# Minibinder design against the molybdopterin synthase sulfur carrier subunit

The target was the molybdopterin synthase sulfur carrier subunit from unclassified Euryarchaeota.

Target sequence: MNDAGGVKITLLAFGPLAETLNWKRNELTVPHSTKIDAVLRILEIDEWKSQGLLVAINGLRCGFEAELGQGDELALLPPVSGG

Starting binder sequence: PLMPPEEFLRRLRAYEEELGFTAVLEGGVVKVYREGELVAQAPASEITEDRLEYIVYYLRVIASQ

The two are predicted to dock like this:
């Protein structure tokens, strides 16, 4: 069941990013050792990196080179302060 | 859907001590300051459950640095 050669992660999107994606929560199965940067490319949102996107695994801020593991919750957080 | 600003502020203020911020209602805008800097806000048109979740999550992430 979980031997498909990958890990299942939960994605959380907030604010204008959630509006762009048309979901606030989703699931994705990715290969072992997949980095957050690759997930952004799969979702076609890698351009948000230059717009101040923060990412966190299980509530802890991390870099885009961090690797994802089974059951990880990846949060995608655009800046919340106004202009 | 929008919620009353006082409810939004009350729910947000429950996290003030834990996460080290001050939330205020100023001119119809809920503003969040951490160490004297504005770090989050919710204009009247965005006083929603979704915005509350977003702000709380964001504050936890920046506090974890």

All structures and all effects on binding described here were computed rather than measured.

## 1. Q41K/D50F/Y54F

The mutant Q41K/D50F/Y54F was expected to hurt binding relative to the starting design, which remained the current lead. No reliable complex could be modelled. Binder Asp50 had formed a salt bridge with target Lys24, while binder Tyr54 had lain against target Phe14, Gly15, Leu77, Pro78 and Val80 and hydrogen-bonded to the backbone of Pro78 and Pro79. Phenylalanine offers neither a charge nor a hydroxyl, so either loss may have mattered. Binder Gln41 had only grazed the target's C-terminal tail.

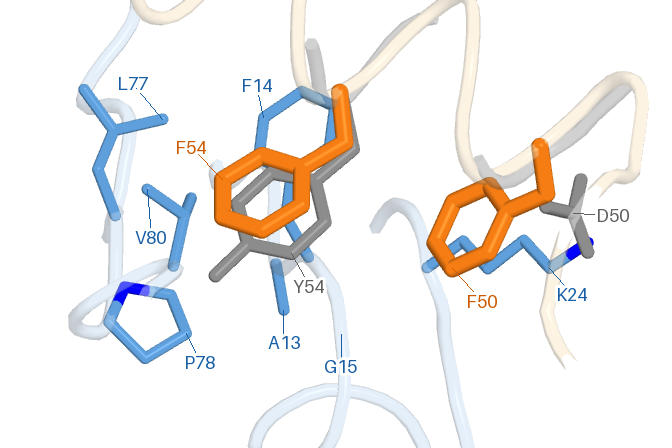
Y54F and D50F with target Phe14, Lys24, Leu77, Pro78 and Val80, showing old side chains in gray, new ones in orange and target residues in blue. In every panel, a dashed line is a polar contact in that particular model; the description keeps to bonds found in a majority of the models.

## 2. L59V

L59V, in the binder's second helix, was expected to help, and this mutant became the current lead. Neither leucine nor the smaller valine touched the target consistently, so contacts did not explain the gain.

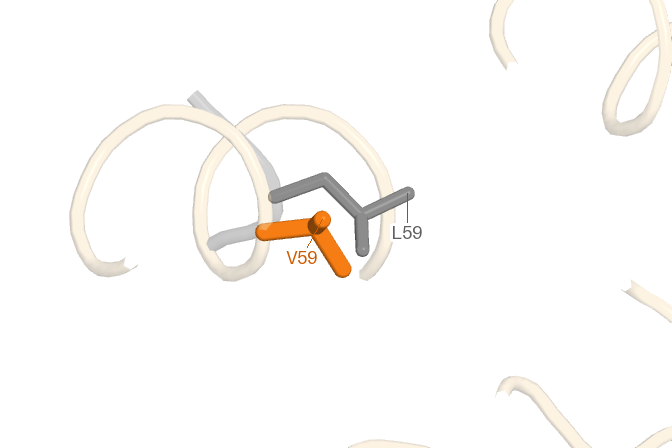
L59V, with no target residue near enough to draw.

## 3. Y58W

Y58W was expected to hurt and was not kept. Tyr58, in the binder's second helix, rested on a nonpolar patch of target Leu54, Leu77, Pro79 and Val80. Tryptophan kept these partners and also reached Pro78. The larger ring may have fitted less comfortably despite touching more of the target.

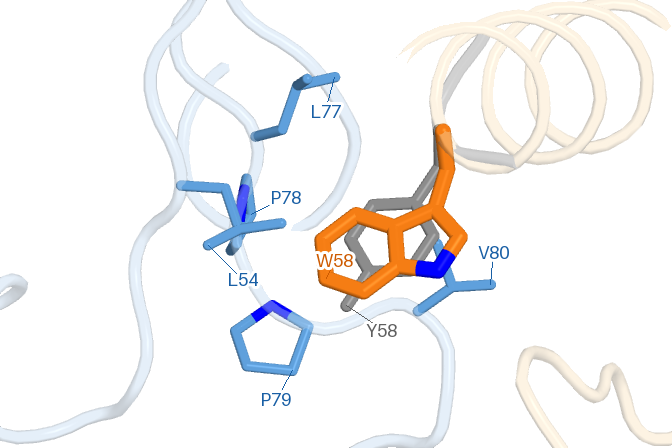
Y58W with target Leu54, Leu77, Pro78, Pro79 and Val80.

## 4. A40N

With A40N, binding was expected to stay about the same, and the current lead was retained. In the binder's third strand, asparagine sat against target Val80 as alanine had, although binder Tyr58 lost touch with target Pro79. The amide gained no hydrogen bond to the target.

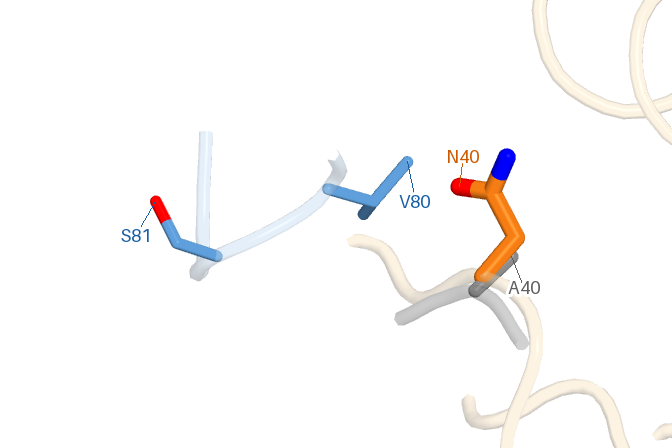
A40N with target Val80 and Ser81.

## 5. R11K/I55V/Y58F

The combination R11K/I55V/Y58F was expected to hurt greatly and was dropped. It gave no dependable bound structure. Binder Arg11, in the first helix, had made no lasting target contact, but binder Ile55 and Tyr58 had both leaned on target Val80. Trimming these neighbors together may have loosened the grip on the target's tail, though the individual effects could not be separated.

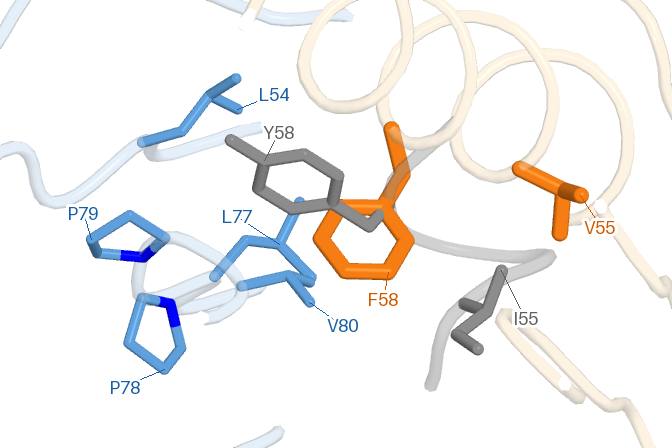
Y58F and I55V with target Leu54, Leu77, Pro79 and Val80.

## 6. Y54L

Y54L alone was expected to hurt severely, so the current lead kept its tyrosine. The mutant could not be placed on the target with confidence. Binder Tyr54, in the second helix, had bridged target Phe14 and Gly15 on one side and Leu77, Pro78 and Val80 on the other. Leucine is shorter and has no hydroxyl, so it probably could neither fill this site nor replace the hydrogen bonds to the target's backbone.

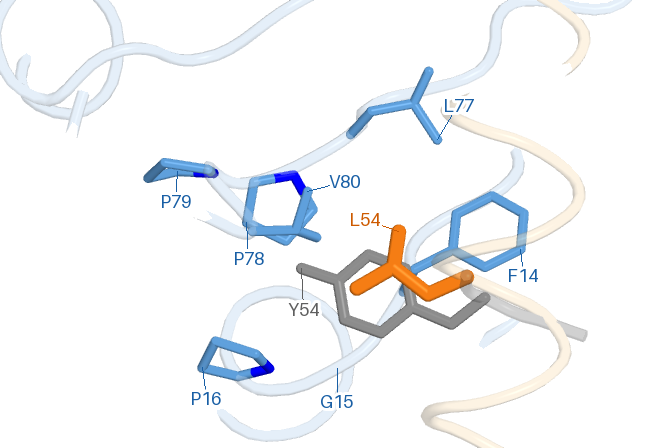
Y54L with target Phe14, Gly15, Leu77, Pro78, Pro79 and Val80.

## 7. Y58F

On its own, Y58F was expected to hurt, and it was discarded. Phenylalanine still met target Leu54 and Val80 but lost Leu77 and Pro79, while binder Val61 picked up target Gly59. Tyr58 had shown no hydrogen bond to the target, so its hydroxyl may have mattered through shape or ring positioning.

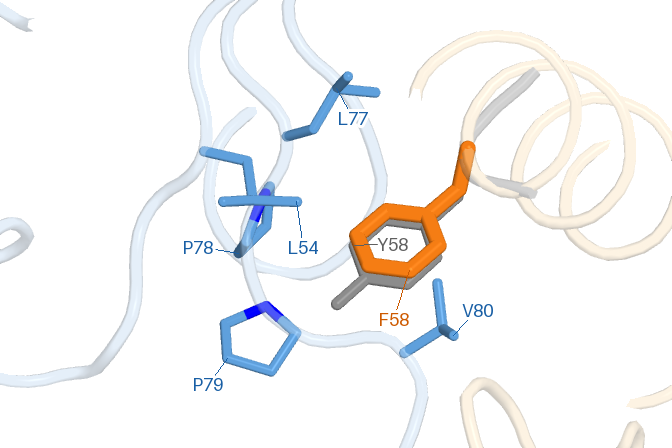
Y58F with target Leu54, Leu77, Pro79 and Val80.

## 8. R51M

R51M was expected to help greatly and was added to L59V as the new current lead. Binder Arg51, in the second helix, had hydrogen-bonded to the backbone of target Val80 in the starting model, but by this stage it only brushed that residue, as did methionine. Elsewhere, binder Ser64 gained contact with target Leu60. An uncharged side chain may have suited the nonpolar surroundings better, but the contacts did not account for so large a gain.

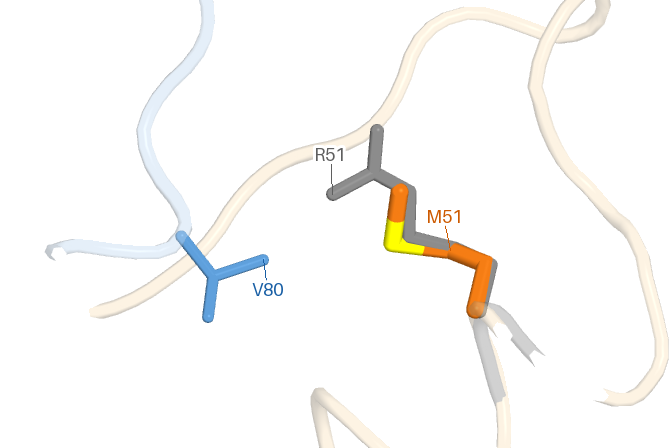
R51M with target Val80.

## 9. A40V/Q41E/Y54L

A40V/Q41E/Y54L was expected to hurt substantially and was not carried forward. Binder Val40 still touched target Val80, and binder Glu41 still touched Ser81, but Gln41's backbone hydrogen bond with Val80 was gone. Binder Leu54 retained only target Phe14 and Val80, with none of tyrosine's hydrogen bonds. Binder Ile55, Tyr57 and Tyr58 also lost contacts. Given its earlier result alone, Y54L was probably a major cause.

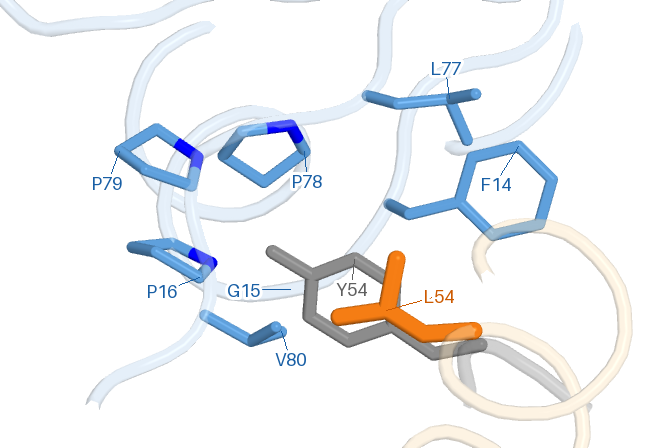
Y54L with target Phe14, Gly15, Leu77, Pro78, Pro79 and Val80.

## 10. V39L

The mutation V39L, in the binder's third strand, was expected to hurt, leaving the current lead in place. Valine had skimmed target Val80, and leucine skimmed Ser81 instead. Binder Ser64 also lost target Leu60. These small shifts explained little, although valine's general preference for strands may have contributed.

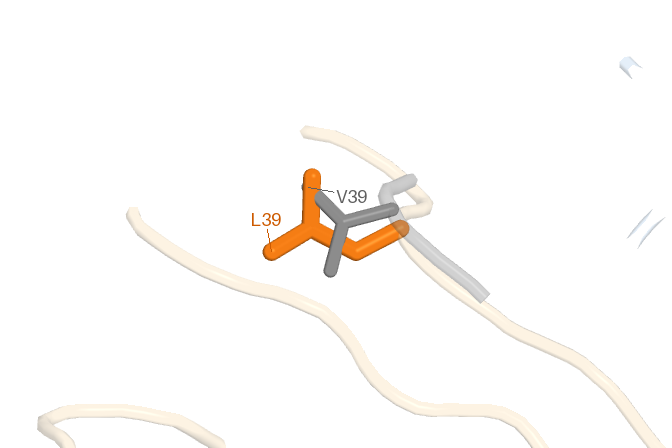
V39L, with no target residue close enough to appear.

## 11. Y58D

Y58D was expected to hurt heavily and was set aside. No convincing binding pose emerged. Binder Tyr58 had covered target Leu54, Leu77, Pro78, Pro79 and Val80, and a short, charged aspartate was probably a poor match for that nonpolar surface.

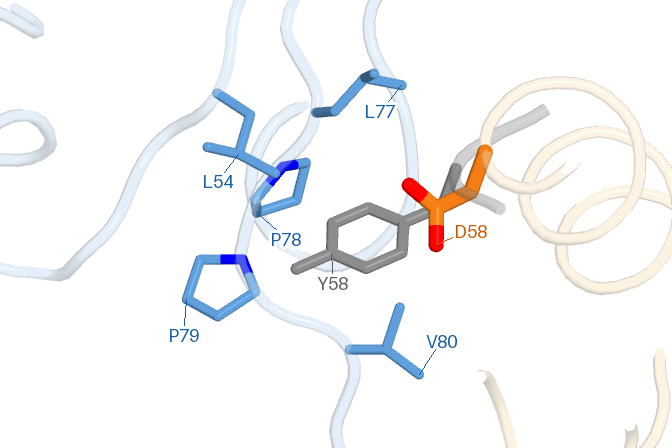
Y58D with target Leu54, Leu77, Pro78, Pro79 and Val80.

## 12. P4E/I47F/V56I

Together, P4E/I47F/V56I were expected to help, and all three joined the current lead. Binder positions 4 and 47 lay in loops and position 56 in the second helix, and none held a stable target contact before or after. The benefit may have arisen within the binder's own fold and could not be assigned to any one mutation.

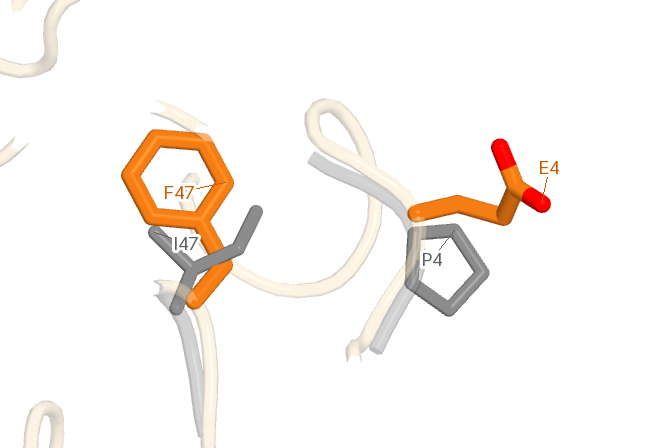
P4E and I47F, with no target residue within drawing range.

## 13. M51R/Y58A/V59L

M51R/Y58A/V59L was expected to hurt sharply and was rejected. Its bound position could not be modelled reliably. Alanine removed the binder ring that had covered target Leu54, Leu77, Pro79 and Val80. The other mutations, at binder positions with little or no target contact, undid earlier gains, so all three may have contributed.

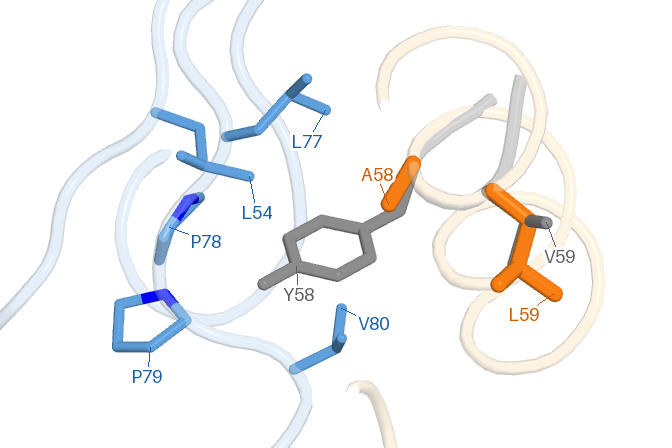
Y58A and V59L with target Leu54, Leu77, Pro79 and Val80.

## 14. Q41F/Y57L/Q65E

For Q41F/Y57L/Q65E, the changes were expected to hurt considerably, and the current lead stood. Binder Phe41 kept target Ser81 but lacked the backbone hydrogen bond with Val80. Binder Leu57 held target Phe14 and Leu77 but lost Leu12 and Ala75. Binder Tyr58 and Ser64 also lost target Leu77 and Leu60, respectively. A new salt bridge between binder Glu65 and target Arg61 apparently did not compensate.

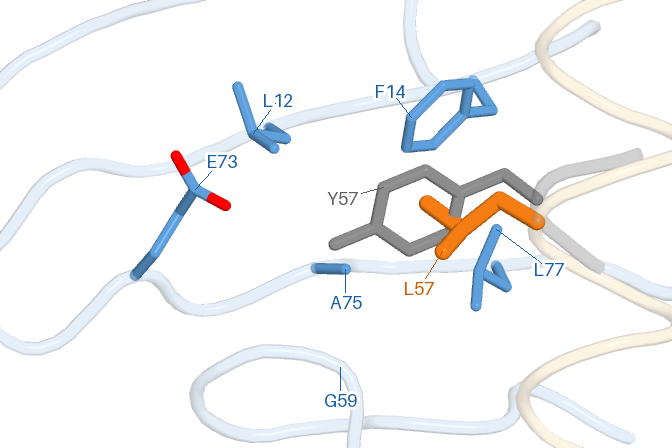
Y57L with target Leu12, Phe14, Ala75 and Leu77.

## 15. Y58W

Tried again on the current lead, Y58W was expected to hurt, this time by a wide margin, and was not adopted. Tryptophan again added target Pro78 to tyrosine's partners, and binder Glu53 gained target Phe14. The added contacts did not explain the decline, which again suggested that the ring's fit mattered more than its size.

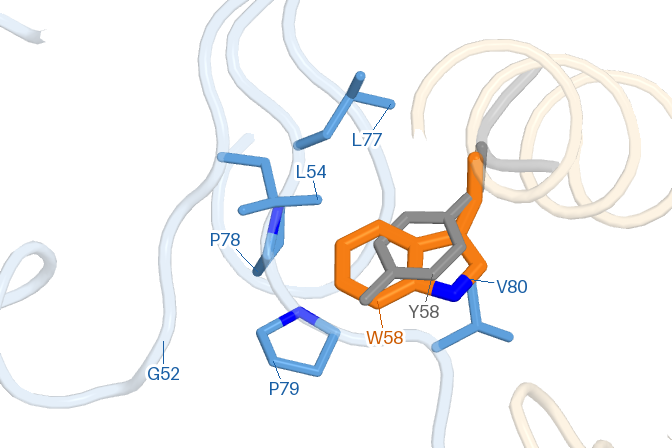
Y58W with target Leu54, Leu77, Pro78, Pro79 and Val80.

## 16. Y57L

By itself, Y57L was expected to hurt and was not retained. Tyr57, in the binder's second helix, had spanned the target's strand residues Leu12, Phe14, Ala75 and Leu77, whereas leucine reached only Phe14 and Leu77. Binder Pro43 gained target Gly82, but binder Ser64 and Gln65 lost target Leu60 and Arg61. A broad aromatic ring probably covered this surface better.

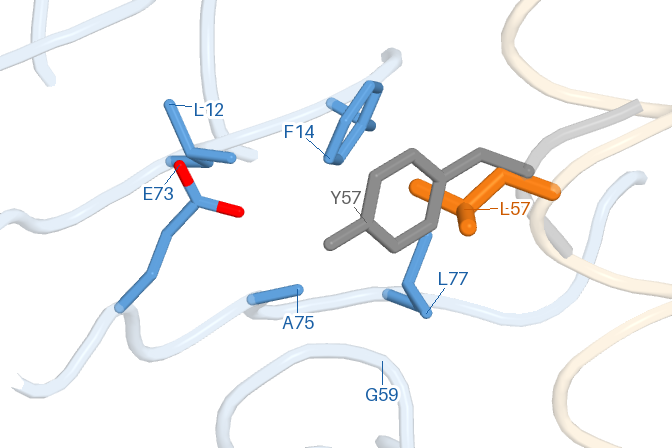
Y57L with target Leu12, Phe14, Ala75 and Leu77.

## Final design and what the target favored

The best design carried P4E/I47F/R51M/V56I/L59V. It had a confidently modelled interface and was predicted to bind far better than the starting design.

Final binder sequence: PLMEPEEFLRRLRAYEEELGFTAVLEGGVVKVYREGELVAQAPASEFTEDMLEYIIYYVRVIASQ

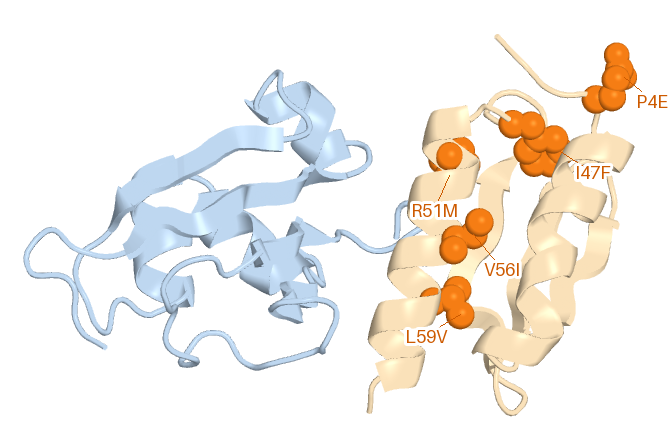
The final complex, with the target in pale blue, the binder in pale orange and side chains that differ from the start as orange spheres.

The predictions favored three tyrosines on the binder's second helix. Tyr54 lay between the target's Phe14–Pro16 stretch and its tail, hydrogen-bonding to the backbone of Pro78 and Pro79. Tyr57 covered target Leu12, Phe14, Ala75 and Leu77, and Tyr58 covered target Leu54, Leu77, Pro79 and Val80. Nonpolar binder residues Ala40, Ile55, Val61 and Ile62 extended this surface.

Polar contacts lined the edges, although none was tested alone. Binder Asp50 paired with target Lys24, binder Gln41 bonded backbone to backbone with target Val80, and binder Ser64 hydrogen-bonded to the backbone of target Arg61.

The predicted gains came from binder positions with little or no target contact, most notably methionine in place of arginine at 51. The predictions argued against leucine at binder positions 39, 54 and 57, and against replacing Tyr58, whether with a charged residue or with another aromatic ring.